The starting design was an antibody Fv set against a DUF433 domain-containing protein from Rhodohalobacter. All structures and outcomes described here were computed, and none was measured experimentally.

Target sequence: MAPGNNPIEKRKDVLGGTPVFKSTRVPVSTFFEYLELGHTINDFLNDFPTVSREQAIQVLEKFKDQLLQPQ

Starting design: VH: EVQLVESGAEVKKPGSSVKVSCMASGGTFNKLAISWVRQAPGQGLEWMGGIIAGPGTANYAQKFQGRVTITADASTSTVYMELSSLRSEDTAVYYCARVRPFPRGDDVSYGLDVWGQGTTVTVSS VL: QSALTQPASLSGSPGQSITISCSGSSSEFGGYNYISWYQQHPGKAPKLIIYDVSKRPSGVSDRLSGSKSGTTASLTISGLQAEDEADYYCSSSPSIKSFVFGGGTKLTVL

The predicted pose of the binder on its target:
């Protein structure tokens, strides 16, 4: 992930430091829970319009890249 | 509308296990999120754990980690909660409840908006 | 142990308003943006009466209202009636698979 383009932030004053989408109060865990419930990315973005599609895709790419890294 | 029907009352001995069922109807089972909440006599509500039925992914309260297992069976539209190594202090009413997200733009809240009627589990020596 | 603090009991007279408090630490409310409230009559399952701090599900009386200020959420019942006699629980949830309950408040209508 390039510097300054991280889709995730942690701030003590936002949900106790829970990982959120940058510049929002929307937990990244909420995104994954929507997908686990069988919702689409578009369903999530409609419910949380402060999150951009780019940010949601960047989170998926980050997870994918972690899975593809050698352990 | 989603409805939750729990299994009947149980009397158990200390050291044994109990498995309470929660059958869901009126919705798409694989899209349900279910929490288990218990209430000892004269006491408050205590969250035990939860599951998202489709993927079968569960999370447990630290107090119950290692003793509770929550599972889902799509073929019967039923979620199960199994509590092992029972003690007298596990005597309680066990509720299942549906978790619903309530999005509000930049925030989300969650609520337990549908409840089973509860299953009384008595642990007696 | 509950991280959300409620008074153990409260009482009020018919027609009055009463407010039930629910207090958390800064991290509880700063980290958990939402409070929900549950009403439980004796021998019955709890019922969701307030979600998202202040919103009512369909079928819940407009005599019940919720608010939050700082680390304290409040449930207010106006025009108190006999059927309001119940136990009341606040709750917060950091995720769809994690809940915390307050200790509960027994409301008596005298």
């Amino acid at each position: 992930m390039a510097p300054g383009n991280n889709p995730i932030e942690k701030r003590k004053d936002v949900l106790g430091g829970t990982p959120v989408f940058k510049s929002t109060r929307v937990p990244v865990s909420t995104f994954f829970e929507y997908l686990e419930l069988g919702h689409t990315i578009n369903d999530f973005l409609n419910d949380f319009p402060t999150v951009s599609r780019e940010q949601a895709i960047q989170v998926l790419e980050k997870f994918k890249d972690q899975l593809l890294q050698p352990q | 509308e989603v409805q939750l029907v729990e299994s009947g009352a149980e009397v158990k001995k200390p050291g044994s296990s109990v498995k309470v069922s929660c059958m869901a109807s009126g919705g798409t089972f694989n899209k349900l999120a279910i929490s288990w909440v218990r209430q000892a006599p004269g006491q408050g509500l205590e969250w035990m754990g939860g599951i998202i039925a489709g993927p079968g992914t569960a999370n447990y309260a630290q107090k119950f980690q290692g003793r509770v297992t929550i599972t889902a069976d799509a073929s019967t539209s039923t979620v199960y909660m199994e509590l092992s190594s029972l003690r007298s202090e596990d005597t309680a009413v066990y509720y299942c409840a549906r978790v619903r997200p309530f999005p509000r733009g930049d925030d989300v809240s969650y609520g337990l908006d549908v409840w089973g009627q509860g299953t009384t589990v008595t642990v007696s020596s | 142990q509950s991280a959300l603090t409620q008074p153990a009991s409260l009482s009020g007279s018919p027609g009055q308003s009463i407010t039930i408090s629910c207090s958390g630490s800064s991290s509880e409310f700063g980290g958990y943006n939402y409070i929900s409230w549950y009403q439980q009559h004796p021998g019955k399952a709890p019922k969701l009466i307030i979600y998202d701090v202040s919103k009512r599900p369909s079928g819940v009386s407009d005599r019940l209202s919720g608010s939050k200020s700082g680390t304290t959420a409040s449930l207010t019942i106006s025009g108190l009636q006999a059927e309001d006699e119940a136990d009341y629980y606040c709750s917060s949830s950091p995720s769809i698979k994690s809940f915390v309950f307050g200790g509960g408040t027994k409301l008596t209508v005298l």

Numbering ran sequentially along each chain, with binder residues marked VH or VL.

CDR-H3 supplied much of the interface. VH Pro103 rested on target Asp47 and Phe48, and VH Val108 on that same phenylalanine. VH Asp106 hydrogen-bonded to target Thr50 and the Arg25 backbone, VH Asp107 formed a salt bridge with that arginine, and VH Tyr110 hydrogen-bonded to the helical target residues Thr30 and Glu33.

Further along the helix, target Glu36 met VH Ile52, Pro55 and Thr57 and paired with VL Lys97. VL Ile96 lay against target Glu33 and Leu37, and VH Lys31 against target Leu37 and Gly38. VL Gly30 hydrogen-bonded to the backbone of target Leu15 and Gly16, and VL Asn33 to target Arg25.

Predicted affinity for VH Lys31 to Arg together with VL Ile96 to Leu was improved. The arginine, in CDR-H1, kept the packing on target Leu37 and Gly38 and added a hydrogen bond to the Gly38 backbone, plausibly through the reach of its guanidinium group. The leucine, in CDR-L3, preserved both the backbone hydrogen bond to target Glu33 and the packing on Glu33 and Leu37. Elsewhere, VH Pro101 settled onto target Tyr34 and VL Tyr34 onto target Leu15, which lost its bond to VL Gly30. Neither substitution could be credited alone, and both were carried forward in the reference, the best design so far.

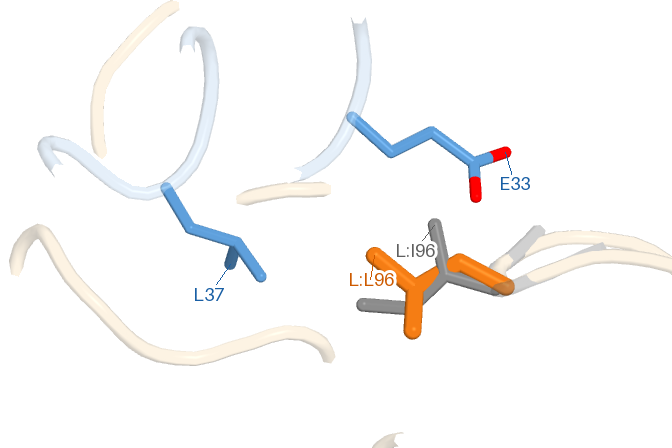
VL Ile96 to Leu beside target Glu33 and Leu37, with the old side chain gray, the new one orange and target residues blue. The close-ups each come from a single predicted structure, whose polar contacts are dashed; the text counts only contacts that most of the models share.

Once the binder acquired VL Tyr32 to Trp and VL Leu96 to Lys, the complex was predicted to be far less stable. The tyrosine had leaned on target Leu15, and the leucine on target Glu33 and Leu37. No reliable pose emerged for the variant. A charge beside the nonpolar Leu37 may have been costly, but so may the bulk of tryptophan.

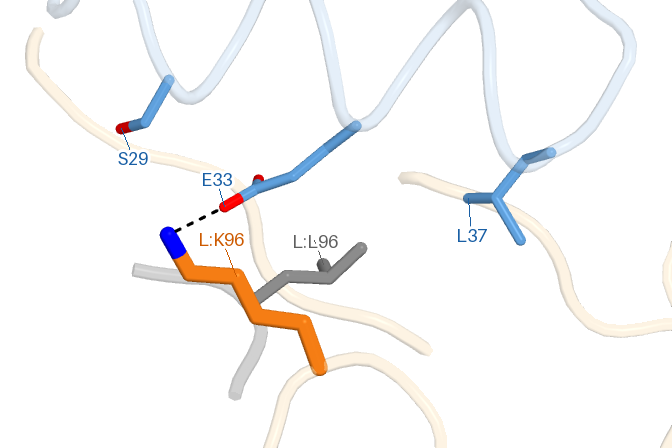
VL Leu96 to Lys, with target Ser29, Glu33 and Leu37.

The VL Tyr34 to Phe variant, set against the reference, was modelled as a roughly equivalent binder. Without its hydroxyl, this CDR-L1 ring no longer stayed against target Leu15, suggesting that the contact contributed little.

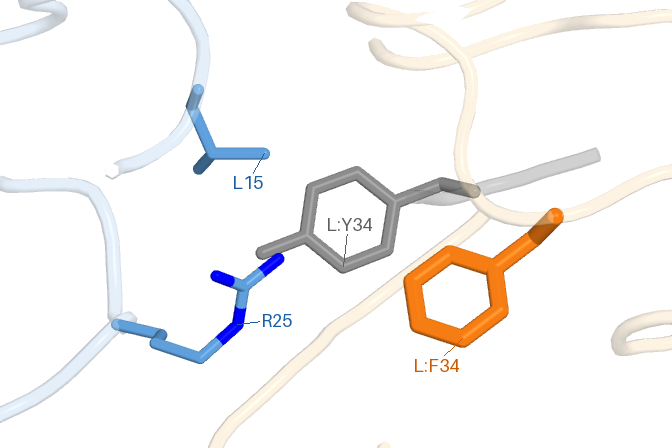
VL Tyr34 to Phe, with target Leu15 and Arg25.

With VH Pro55 to Lys and VL Leu96 to Asn, the computed association deteriorated sharply. The proline had rested on target Glu36 and the leucine on target Glu33 and Leu37, but their replacements could not be placed with confidence. This second large loss involving a polar residue at VL 96 suggested a need for hydrophobic packing there, although neither variant isolated the position.

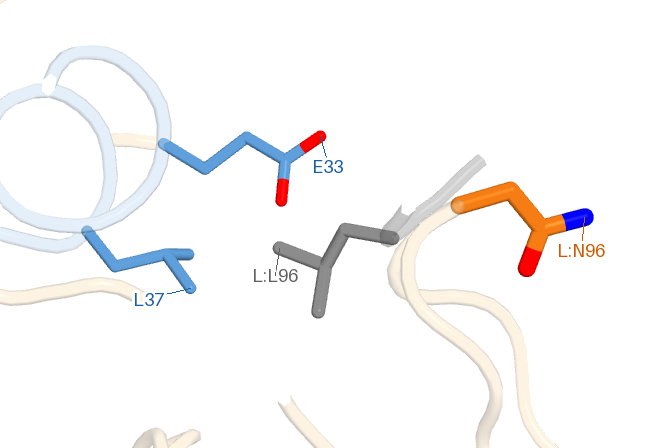
VL Leu96 to Asn, with target Glu33 and Leu37.

The binder with VH Asn30 to Asp was expected to bind about as avidly as the reference. The asparagine had only grazed target Glu36 and Leu37, and the aspartate grazed Glu36 alone. This CDR-H1 position was probably too peripheral for the like charges to matter.

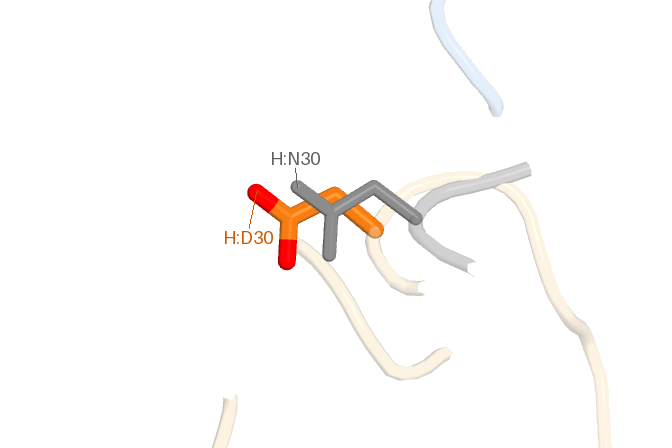
VH Asn30 to Asp, with no target residue close enough to draw.

When VH Pro55 to Ala and VH Asp107 to Thr were introduced, the target was predicted to find the binder an essentially unchanged partner. Alanine gave up the packing on target Glu36, and threonine exchanged the salt bridge with target Arg25 for a faint contact with Phe48. VH Pro101 and Val108 gained packing on target Leu37 and Thr30, respectively, while VH Asp106 left target Thr24 and VL Tyr34 left target Leu15. Either the gains offset the losses or the lost contacts were worth little. Neither substitution was kept.

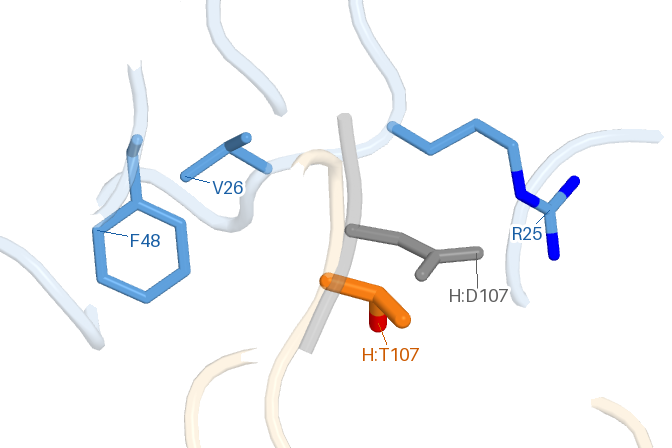
VH Asp107 to Thr, with target Arg25, Val26 and Phe48.

Predicted affinity for VL Gly30 to Phe was essentially unaltered. The glycine had skimmed target Asp13, and the phenylalanine found no lasting contact, so its ring presumably buried little target surface.

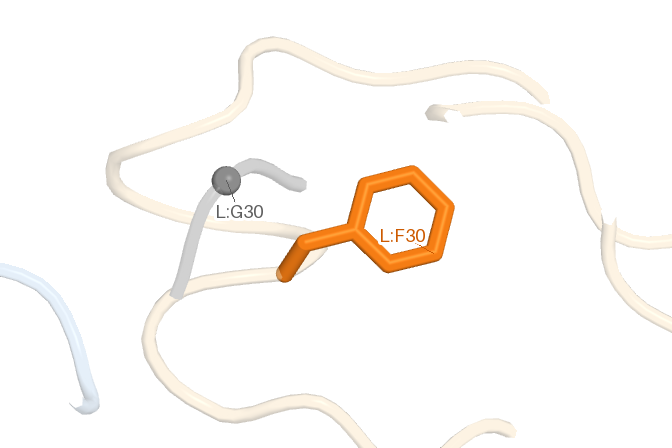
VL Gly30 to Phe, with the old binder laid onto the new pose and no target residue near enough to draw.

Once the binder acquired VL Gly31 to Val, the modelled complex was about as stable as before. Glycine's marginal contacts with target Asp13 and Leu15 disappeared, and valine made no steady ones. There had apparently been little to lose.

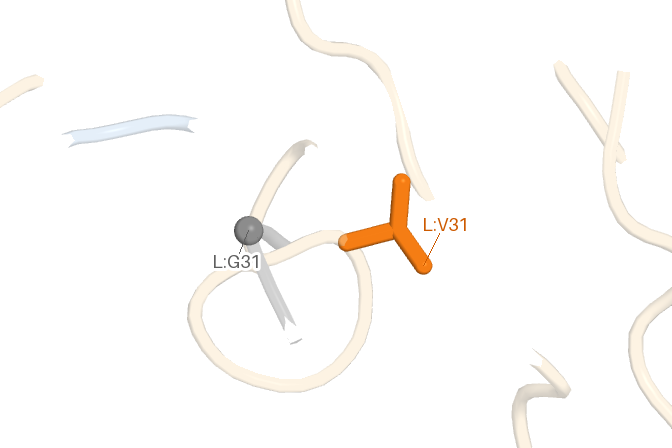
VL Gly31 to Val, with the old binder laid onto the new pose and no target residue within drawing range.

The VL Gly31 to Leu variant was predicted to be about equivalent to the reference as a binder. The longer side chain just reached target Leu15 and Gly16, while VL Tyr32 and Tyr34 both lost their packing on that leucine. Extra hydrophobic bulk seemed only to rearrange this edge of the interface.

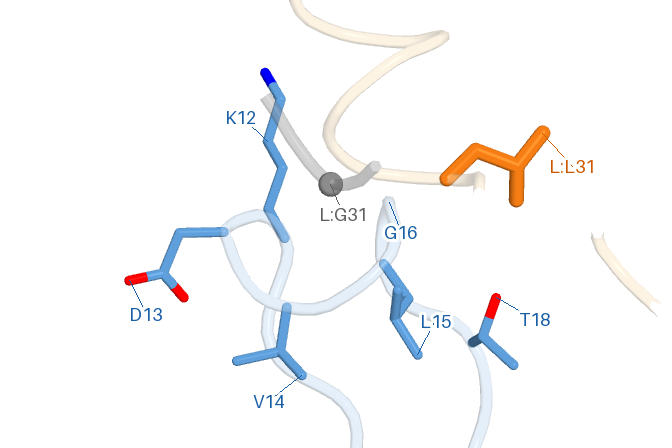
VL Gly31 to Leu, with target residues including Asp13, Leu15 and Gly16.

With VH Tyr110 to Arg, the predicted association deteriorated greatly. The tyrosine had hydrogen-bonded to target Thr30, and the arginine variant gave no trustworthy pose. Arginine can donate hydrogen bonds and might have paired with nearby target Glu33, so this single substitution suggested that the site depended on tyrosine's particular shape and bonding geometry.

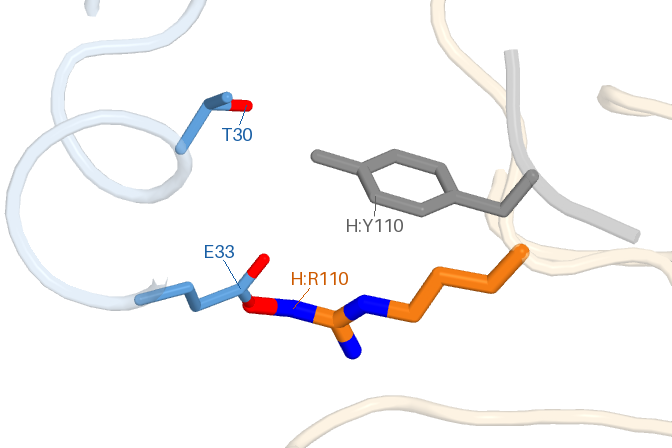
VH Tyr110 to Arg, with target Thr30 and Glu33.

The binder with VL Tyr34 to Thr was expected to bind about as avidly as the reference. The small side chain lost the packing on target Leu15, while VL Gly30 recovered its backbone hydrogen bond to that residue. As with phenylalanine, the tyrosine's contact appeared dispensable.

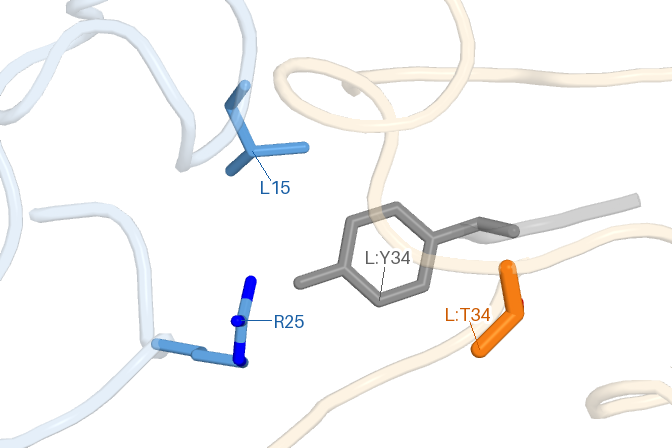
VL Tyr34 to Thr, with target Leu15 and Arg25.

When VH Pro101 to Ile was introduced, the target was predicted to find the binder a far tighter partner. Both residues packed against target Tyr34 from CDR-H3, and VH Tyr110 now also lay against target Glu33. The branched hydrocarbon may have fitted the helix face more fully, or removing proline may have let the loop settle. The modest change in contacts did not by itself explain so large a gain. This variant became the reference.

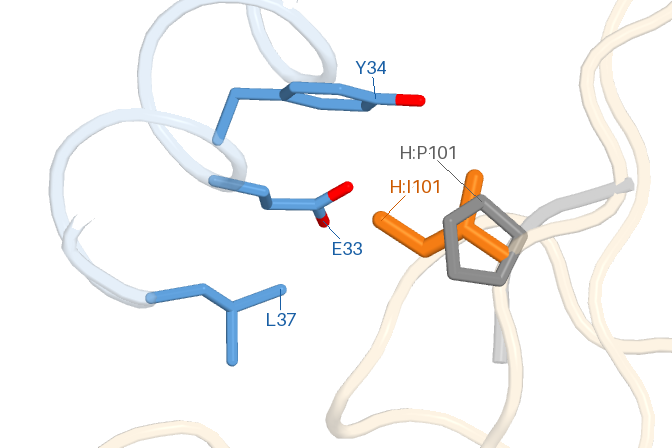
VH Pro101 to Ile, with target Glu33, Tyr34 and Leu37.

Computed affinity for VH Thr57 to His with VL Gly31 to Val was about the same. Histidine, like the threonine in the reference, only brushed target Glu36. At VL 31, a backbone hydrogen bond to target Arg25 gave way to packing on Leu15, possibly an even trade.

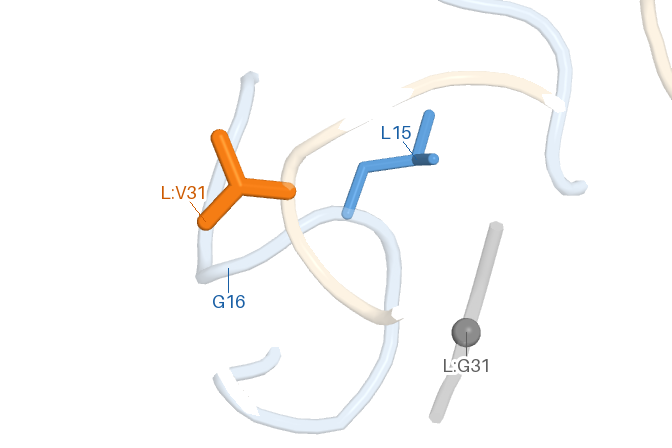
VL Gly31 to Val, with target Leu15 and Gly16 and the old binder laid onto the new pose.

Once the binder acquired VH Ile52 to Asn and VH Gly105 to Gln, the complex was predicted to be about as stable as before. In CDR-H2, asparagine replaced packing on target Glu36 with a hydrogen bond and also lay against Leu37. In CDR-H3, glycine's light contacts with target Val26 and Asp47 through Thr50 became glutamine packing on Pro49. The cost of taking two amides out of water may have cancelled the new interactions, and the reference stood.

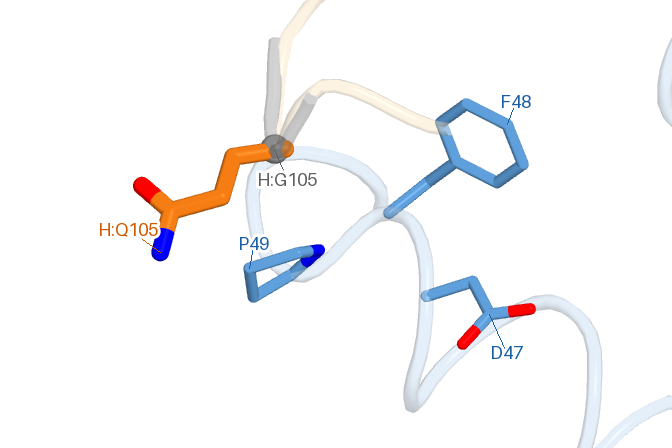
VH Gly105 to Gln, with target Asp47, Phe48 and Pro49.

The variant with VH Tyr110 to Leu and VL Tyr32 to Phe, set against the reference, was modelled as a far weaker binder. Leucine lost the hydrogen bonds to target Thr30 and Glu33 along with the packing on Glu33, whereas VL 32 stayed at the fringe near target Leu15. New packing by VH Ile52 and Asp107 and a restored salt bridge from VL Lys97 to target Glu36 did not compensate. Given the earlier arginine result, losing VH Tyr110 was the likelier cause.

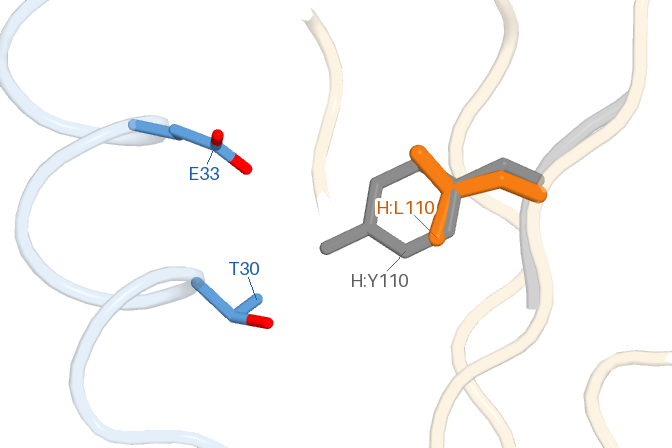
VH Tyr110 to Leu, with target Thr30 and Glu33.

With VH Tyr110 to Phe and VL Asn33 to Leu, the computed association deteriorated. Phenylalanine, lacking the hydroxyl, made neither hydrogen bond and only grazed target Thr30 and Glu33. Leucine lost asparagine's slight contacts with target Leu15 and Arg25. VH Ile52 again gained target Leu37, and VL Lys97 its salt bridge. The loss was smaller than with leucine at VH 110, suggesting that both ring and hydroxyl mattered, though the VL substitutions clouded the comparison.

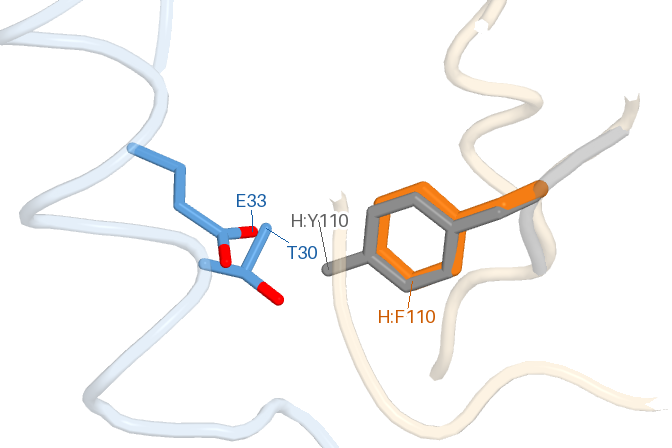
VH Tyr110 to Phe, with target Thr30 and Glu33.

The binder with VH Gly105 to Arg was expected to bind more avidly than the reference. Glycine's glancing contacts gave way to packing on target Pro49 and a backbone-to-backbone hydrogen bond with target Asp47. Glutamine had also reached Pro49, in a paired variant with no net gain, so the hydrogen bond or a positive charge near the aspartate may have made the difference. The substitution was carried forward.

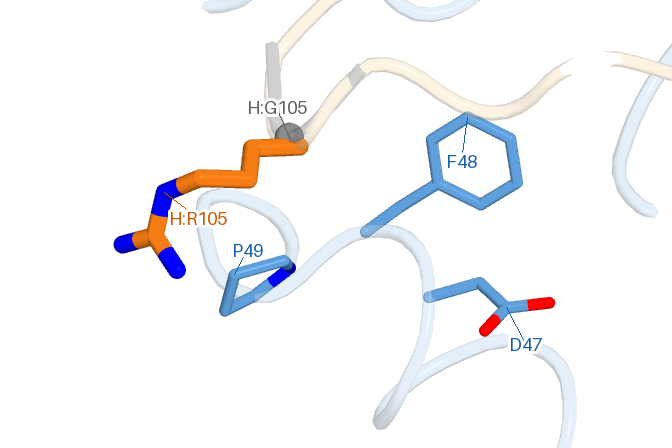
VH Gly105 to Arg, with target Asp47, Phe48 and Pro49.

When VH Ala53 to Val was introduced, the target was predicted to find the binder much the same partner. Neither side chain held a target contact from this CDR-H2 position, so the added carbons presumably had nothing to engage.

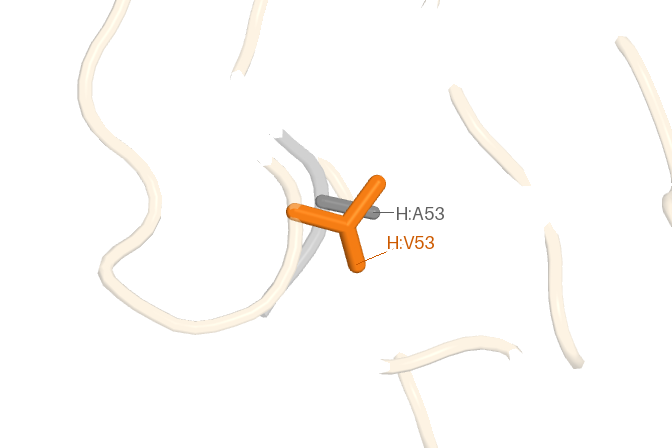
VH Ala53 to Val, with no target residue close enough to draw.

The best design overall carried VH Lys31 to Arg, VH Pro101 to Ile, VH Gly105 to Arg and VL Ile96 to Leu. It was predicted to bind far better than the start, with a confidently modelled interface.

Final design: VH: EVQLVESGAEVKKPGSSVKVSCMASGGTFNRLAISWVRQAPGQGLEWMGGIIAGPGTANYAQKFQGRVTITADASTSTVYMELSSLRSEDTAVYYCARVRIFPRRDDVSYGLDVWGQGTTVTVSS VL: QSALTQPASLSGSPGQSITISCSGSSSEFGGYNYISWYQQHPGKAPKLIIYDVSKRPSGVSDRLSGSKSGTTASLTISGLQAEDEADYYCSSSPSLKSFVFGGGTKLTVL

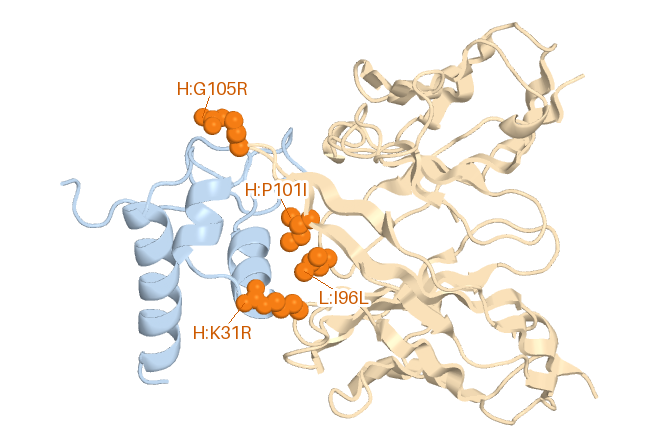
The whole final complex, with the target pale blue, the binder pale orange and side chains that differ from the start as orange spheres.

The predictions favored a binder that covered the target helix with hydrophobic side chains and anchored itself with hydrogen bonds. The clearest preferences were tyrosine at VH 110, bonding to target Thr30 and Glu33, and isoleucine at VH 101, which in the final complex covered target Tyr34 and Leu37. Arginine at VH 105 suited target Asp47 and Pro49. Leucine at VL 96, against target Glu33 and Leu37, and arginine at VH 31, reaching the target Gly38 backbone, were favored as a pair. VH Pro103 and Val108 on target Phe48, and VH Asp106 at target Arg25 and Thr50, persisted but were never varied.

The predictions argued against replacing VH Tyr110 and, less certainly, against polar or charged residues at VL 96. Added bulk at VL 30 or 31, replacements for VL Tyr34 and the CDR-H2 substitutions tried brought no predicted gain.